# Nanobody substitutions against a TrkA-C domain-containing protein

The target is a TrkA-C domain-containing protein from Prevotellaceae, possibly a single domain of it.

Target sequence: MSSSWFIVLGEMSVLFICLYWYLQHNHERKFAVVIEHDSIEGLTLGKVEELISRRFVVREIRLADSSNCIVHPDDDTVLHHGDHLLIQARPHEIEPIIAFLGQRENTTK

Starting nanobody, numbered sequentially along the chain: QVQLQESGGGLVQPGGSLRLSCAASGTTISLNIMGWYRQAPGKERELVASINSHGVAVYAESVEGRFTISRDNVKNTLYLQMNSLKPEDTAMYYCRDFNTDSWGQGTQVTVSS

The two are predicted to dock like this:
């Protein structure tokens, strides 16, 4: 009977590992991006959301002059070089979004 | 006056390949964000791929791994290489310059056996 318990525990461990990876894959994460590409300068948030073709939400924008933060920015908000965007997206979408817009905040120069 | 002229569409069998071209004049595409859209009959126009001025590309999930956006800065021409084509890729394909808000007239891609 003790060997039956080890088999059950092993199967449950695999199921928990698979569930954990599934949840991590699909759980939305918050991350920050600094706008560093000149072609983004002057575009509206709505246009940028359209051109990336991924599901994500911009939660906040910290303006490059650092004096103001826009919470829940609307689609008409104009983006500028040096703006910091707080974005919420699924894990597999994070790297494409960062690469297109600029640089992840904790790697800024 | 910005002009975008698409070409390279046609009829192709499933699993086949096509390369679309978008010749641009009146704009320098290497400085801009460029993209390809498509519109299937009875559906809304959707973005297929975009490329920024630094050569970084983003793709719709439905085409990732099969389509490649690129450009030739000397010829001022944008490309879309479409591989492993499926019937659901059948659509009119449009070129867009996001910074000038300019569109081409479209080129038809039909994937049918």
């Amino acid at each position: 009977m003790s060997s039956s318990w080890f088999i059950v525990l092993g199967e449950m461990s695999v199921l928990f590992i698979c569930l954990y990876w599934y949840l991590q894959h699909n759980h939305e994460r918050k991350f920050a991006v600094v706008i560093e590409h000149d072609s983004i300068e002057g575009l509206t948030l709505g246009k940028v959301e359209e051109l990336i073709s991924r599901r994500f939400v911009v939660r906040e924008i910290r303006l490059a002059d650092s004096s103001n933060c826009i919470v829940h920015p609307d689609d008409d908000t104009v983006l500028h070089h040096g703006d910091h965007l707080l974005i919420q997206a699924r894990p597999h979408e994070i790297e494409p979004i960062i690469a297109f817009l600029g640089q992840r905040e904790n790697t800024t120069k | 006056q910005v002009q975008l002229q698409e070409s390279g569409g046609g009829l192709v069998q499933p699993g086949g390949s096509l390369r679309l071209s978008c010749a641009a004049s009146g704009t320098t595409i290497s400085l801009n964000i460029m993209g390809w859209y498509r519109q299937a009959p009875g559906k809304e126009r959707e973005l297929v791929a975009s490329i920024n001025s630094h050569g970084v590309a983003v793709y719709a999930e439905s085409v990732e791994g099969r389509f490649t956006i690129s450009r030739d800065n000397v010829k001022n021409t944008l490309y879309l290489q479409m591989n492993s084509l499926k019937p659901e890729d059948t659509a009119m394909y449009y070129c867009r310059d996001f910074n000038t808000d300019s569109w081409g007239q479209g080129t038809q891609v039909t994937v049918s056996s």

All structures and effects on binding are computer predictions, not measurements.

## Round 1: S53->I

What happens when CDR2 residue S53 of the starting design becomes isoleucine?

Prediction: The substitution is computed to be unfavorable. Serine donates or accepts hydrogen bonds, and here it makes one with target S39. Isoleucine has no polar side-chain group to do the same, which may be the cost, though the variant has no reliable pose to confirm it. The starting design remains the template, the best design so far.

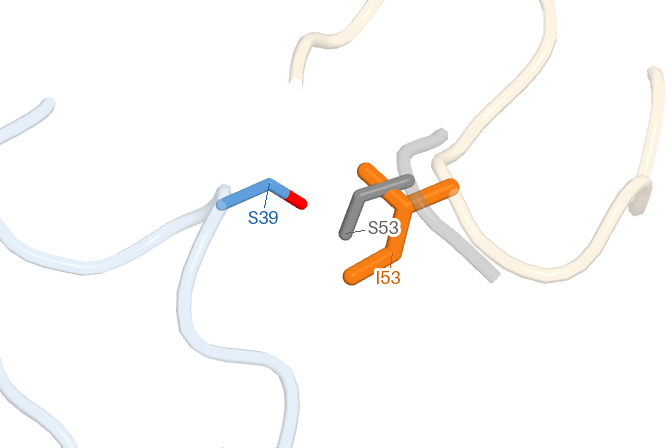
Binder S53->I beside target S39, with the old side chain gray, the new one orange and target residues blue. Dashes in these pictures mark polar contacts in a single prediction; a bond that most other predictions lack is treated as absent in the text.

## Round 2: S50->R

How does arginine fare in place of S50 in CDR2?

Prediction: It is computed to be strongly unfavorable. The small serine hydrogen-bonds to the backbone of target L51 and rests against target F100. A long, charged side chain probably cannot fit between them. No dependable complex emerges, and S50 stays.

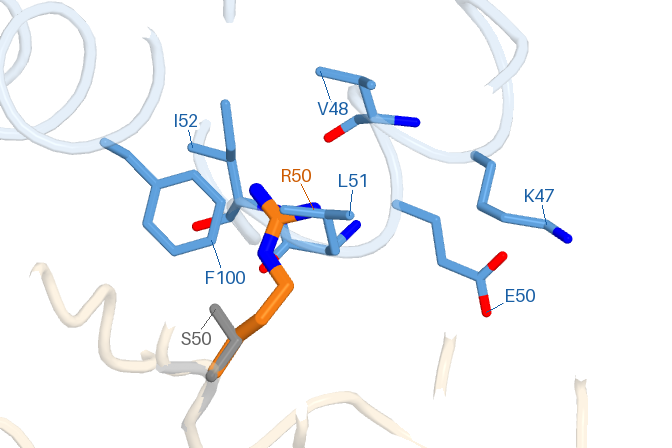
Binder S50->R, overlaid on the earlier design's pose, with target K47, V48, E50, L51, I52 and F100.

## Round 3: V56->I

Does one more carbon at CDR2 position 56 matter?

Prediction: The change is computed to be about neutral. Valine and isoleucine are both branched and hydrophobic, and both lie against target A99 and F100. The extra carbon finds no new partner, and the template keeps valine.

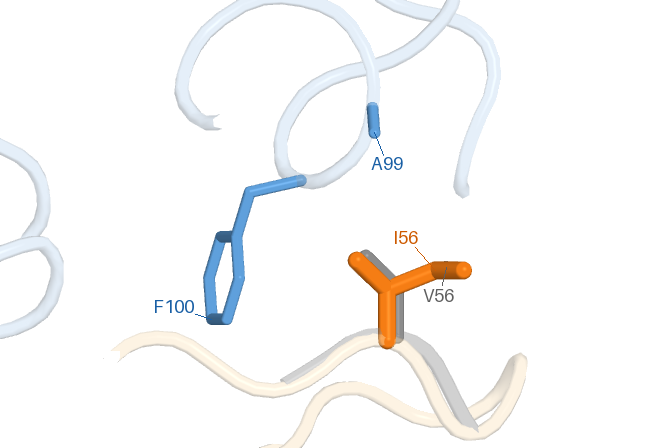
Binder V56->I with target A99 and F100.

## Round 4: S50->H

What does histidine do at binder position 50?

Prediction: Like arginine, it is computed to be strongly unfavorable, and its pose is uncertain. Histidine can form hydrogen bonds, but its ring needs far more room than serine's hydroxyl. The two results suggest tight space beside target L51 and F100. Serine is retained.

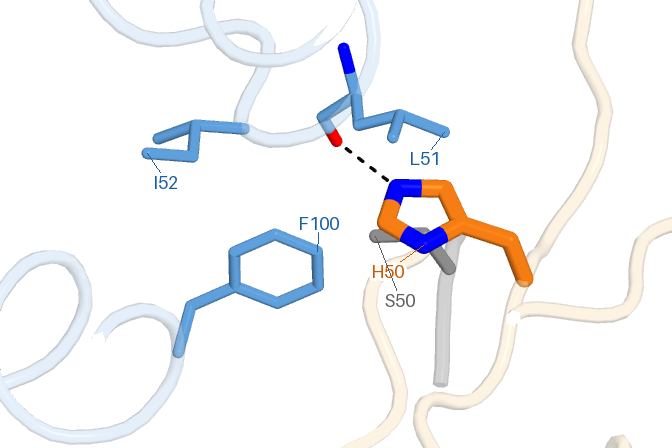
Binder S50->H with target L51, I52 and F100.

## Round 5: I51->Y

What follows from putting tyrosine at CDR2 position 51?

Prediction: This substitution is computed to be favorable. Isoleucine and tyrosine each only graze target F100, so their contacts do not explain the gain. An indirect effect on the shape of CDR2 is one possibility. The Y51 variant becomes the template.

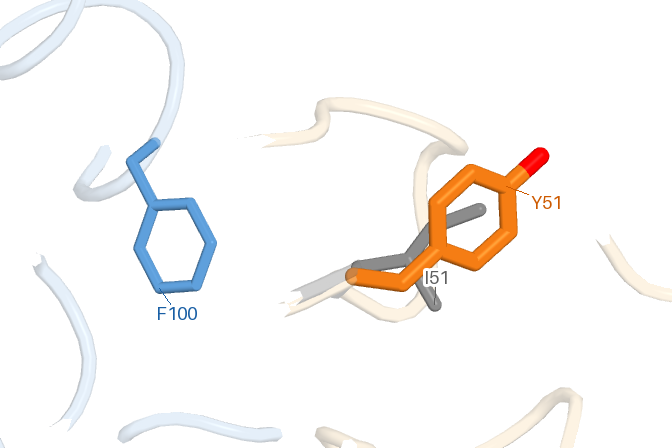
Binder I51->Y near target F100.

## Round 6: S50->L/H54->W/F98->W

How does the template respond to larger side chains at CDR2 positions 50 and 54 and CDR3 position 98?

Prediction: The combination is computed to be strongly unfavorable. In the template, S50 bonds to the backbone of target L51, H54 touches and hydrogen-bonds to target H37, and F98 leans on target L51. The variant cannot be placed with confidence. Crowding at position 50 would fit the earlier rounds, but either tryptophan could also contribute. None of the three is kept.

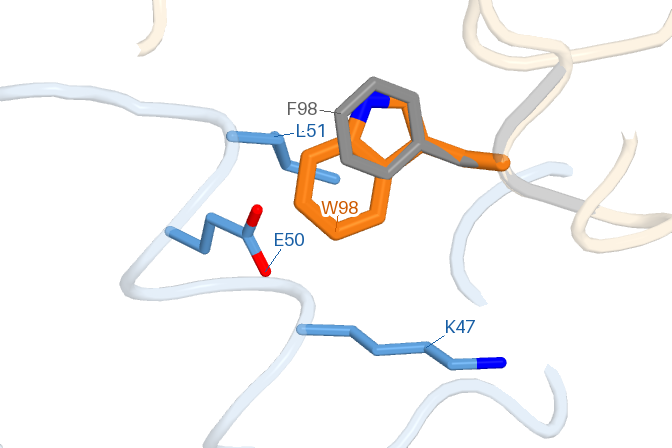
Binder F98->W, overlaid on the earlier design's pose, with target K47, E50 and L51.

## Round 7: F98->L

What is the effect of leucine at position 98 in CDR3?

Prediction: The effect is computed to be unfavorable. Leucine still meets target L51, as phenylalanine does, but adds no other partner. It may simply cover less of that hydrophobic surface than the ring. The template is unchanged.

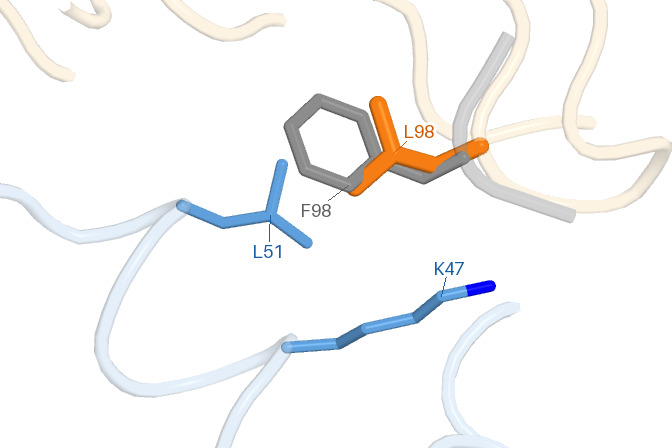
Binder F98->L with target K47 and L51.

## Round 8: F98->M

And with methionine at the same position?

Prediction: Methionine is computed to make little difference. Its flexible chain keeps the contact with target L51 and also reaches target K47, whose hydrocarbon stem offers some nonpolar surface. That added reach may offset the loss of the ring. F98 stays in the template.

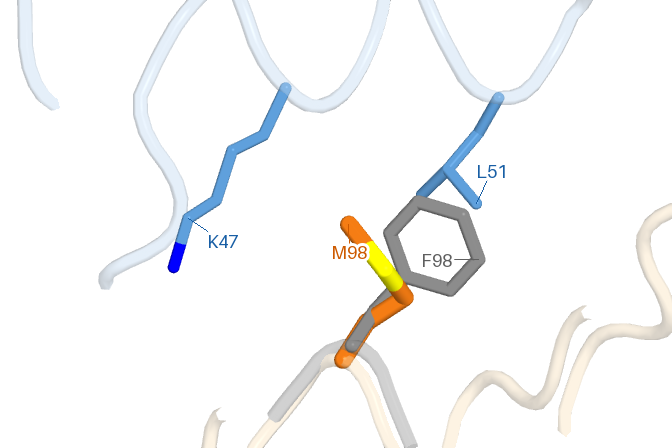
Binder F98->M with target K47 and L51.

## Round 9: L31->F

What does an aromatic ring do at CDR1 position 31?

Prediction: The result is computed to be essentially neutral. Both leucine and phenylalanine sit at the rim of the interface, hardly brushing target S39, so the ring appears to have nothing to settle against. It is not carried forward.

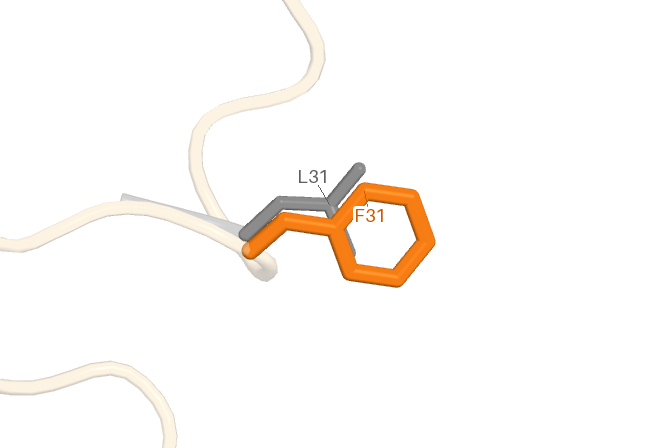
Binder L31->F, with no target residue close enough to be drawn.

## Round 10: N52->M

How does methionine compare with asparagine at CDR2 position 52?

Prediction: The swap is computed to be strongly unfavorable. N52 both rests on target F100 and hydrogen-bonds to its backbone. Methionine is longer and lacks the amide, so it probably leaves that backbone group without a partner, although no trustworthy pose is available. Asparagine stays.

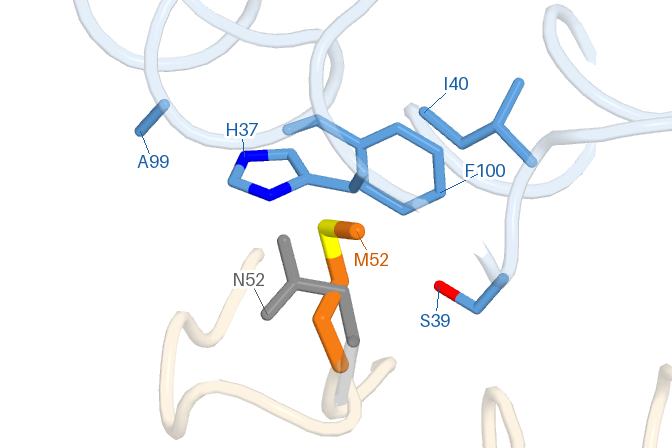
Binder N52->M with target H37, S39, I40, A99 and F100.

## Round 11: I33->F

What comes of replacing I33 in CDR1 with phenylalanine?

Prediction: Phenylalanine is computed to be strongly unfavorable here. The template's isoleucine nestles among target S39, I40, L51 and F100, bridging several parts of the site. A broad, rigid ring may be too much for a space already filled. The variant's placement is uncertain, and I33 is retained.

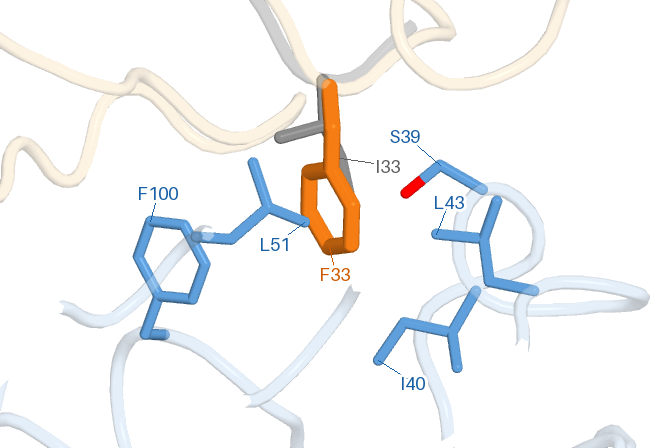
Binder I33->F with target S39, I40, L43, L51 and F100.

## Round 12: S53->I/H54->D/D101->S

What do these two CDR2 substitutions and one in CDR3 do together?

Prediction: The set is computed to be strongly unfavorable. It removes the hydroxyl that bonds to target S39 and the histidine that pairs with target H37, while binder D101 has only a marginal contact with target K47 to lose. S53->I was unfavorable alone in the starting design, but the shares of the three cannot be separated, and no credible pose results. The template stands.

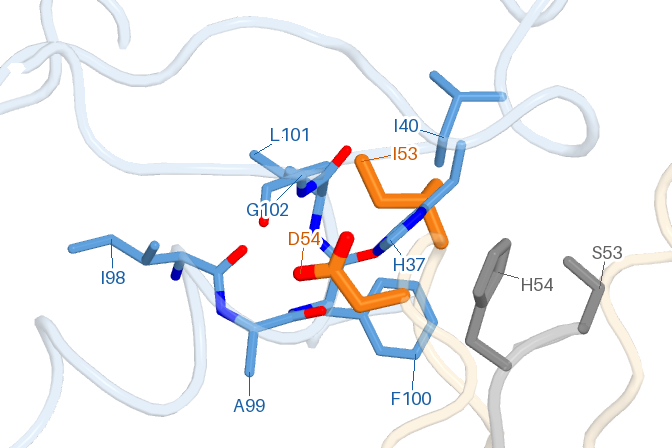
Binder S53->I/H54->D, overlaid on the earlier design's pose, with target H37, I40, I98, A99, F100, L101 and G102.

## Round 13: L31->T/V58->F/Y59->E

How does threonine in CDR1 fare alongside phenylalanine and glutamate in CDR2?

Prediction: Together they are computed to be strongly favorable. V58 touches only target I52 and F100, whereas F58 also reaches target R54, P96 and I97, spreading its ring over a largely hydrophobic patch. Binder E59 makes a backbone hydrogen bond to target R54, which Y59 scarcely touches in the template. T31, like leucine, only skims target S39.

Elsewhere, binder S50 loses its contact with target F100, and binder R96 its salt bridge with target E50. The wider packing of F58 is a plausible source of the gain, but no variant tests V58->F alone. All three substitutions enter the template.

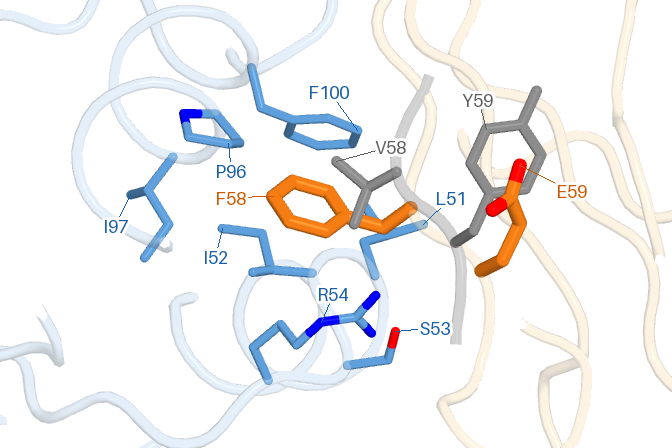
Binder V58->F/Y59->E with target L51, I52, S53, R54, P96, I97 and F100.

## Round 14: F98->I

What does isoleucine do at CDR3 position 98?

Prediction: It is computed to be favorable. Where phenylalanine touches only target L51, isoleucine contacts target L43, K47 and L51, and neighboring binder N99 gains packing against target S39. Since leucine was unfavorable and methionine neutral, shape and reach seem to matter more than hydrophobicity alone, though those two were tried on an earlier template. I98 is carried forward.

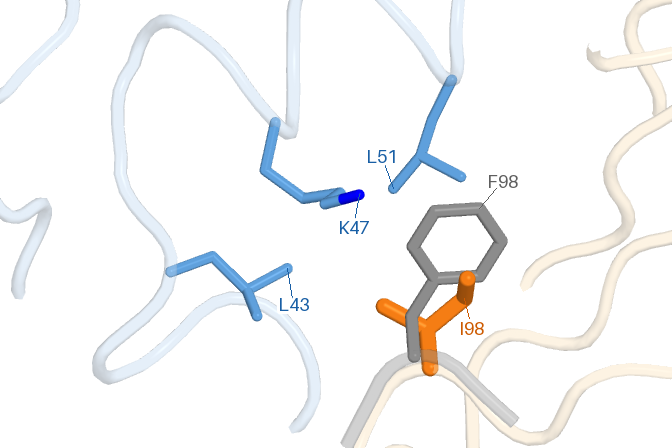
Binder F98->I with target L43, K47 and L51.

## Round 15: E59->Q

What happens when CDR2 position 59 loses its negative charge?

Prediction: The outcome is computed to be nearly unchanged. The hydrogen bond to target R54 comes from the binder's backbone, so glutamine makes it just as glutamate does. The charge appears to contribute little, and the template keeps E59.

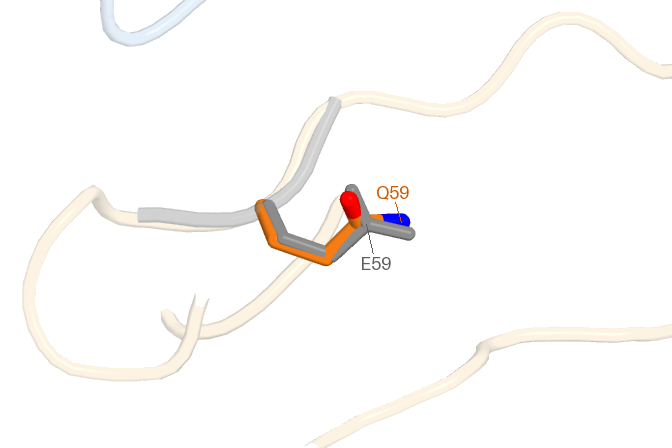
Binder E59->Q, with no target residue near enough to be drawn.

## Round 16: F58->Y

What does adding a hydroxyl to the ring at CDR2 position 58 do?

Prediction: The addition is computed to be strongly unfavorable. Tyrosine still lies against target I52, R54, P96 and F100, but trades packing on target I97 for a hydrogen bond to its backbone. The salt bridge between binder E61 and target R90 also disappears. Making room for the hydroxyl may shift the binder at a cost the new bond does not repay. F58 stays.

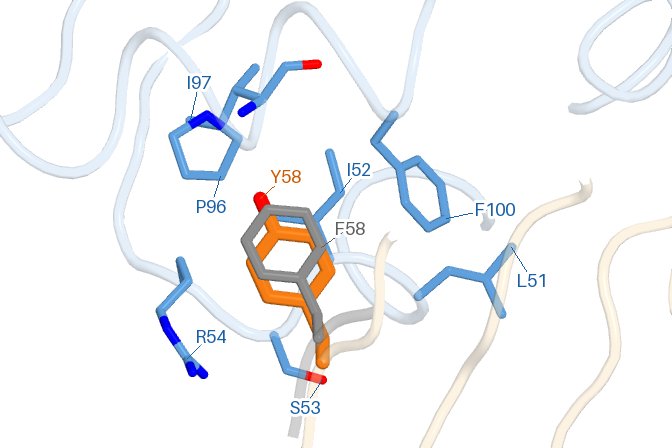
Binder F58->Y with target L51, I52, S53, R54, P96, I97 and F100.

## The resulting design

The best design is the template from round 14, carrying L31->T/I51->Y/V58->F/Y59->E/F98->I. Its interface is modelled with confidence, and it is computed to be much more favorable than the start.

Final sequence: QVQLQESGGGLVQPGGSLRLSCAASGTTISTNIMGWYRQAPGKERELVASYNSHGVAFEAESVEGRFTISRDNVKNTLYLQMNSLKPEDTAMYYCRDINTDSWGQGTQVTVSS

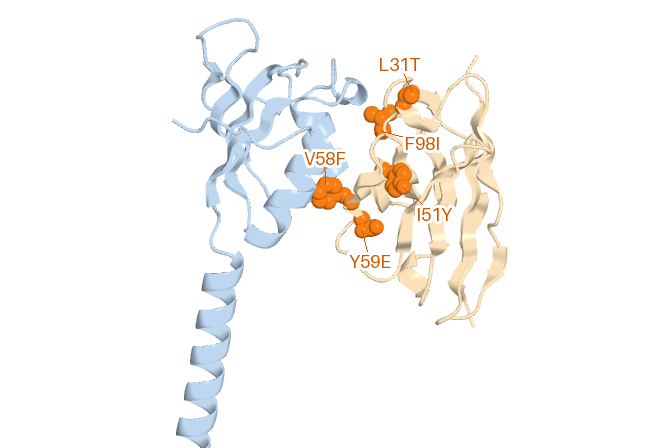
The whole final complex, with the target pale blue, the binder pale orange and side chains that differ from the start as orange spheres.

## What does this target want from a binder?

The predictions favor closely fitted hydrophobic side chains on the helical surface around target L51 and F100. On the binder, that means isoleucine at 33, valine or isoleucine at 56, phenylalanine at 58 reaching toward target P96 and I97, and isoleucine at 98 against target L43, K47 and L51.

They also favor compact polar residues in CDR2: S50 and N52, which bond to the backbones of target L51 and F100, and serine over isoleucine at 53. Tyrosine is preferred at binder position 51 for reasons the contacts leave open, while positions 31 and 59 show some tolerance. The modelled interface also includes framework contacts that were never varied: binder Y37 with target E50, binder L47 with target E50 and L51, and salt bridges from binder E61 and E64 to target R90 and R54, respectively.

The predictions argue against bulk at binder positions 33 and 50, methionine at 52, leucine at 98 and a ring hydroxyl at 58, even one that gains a hydrogen bond.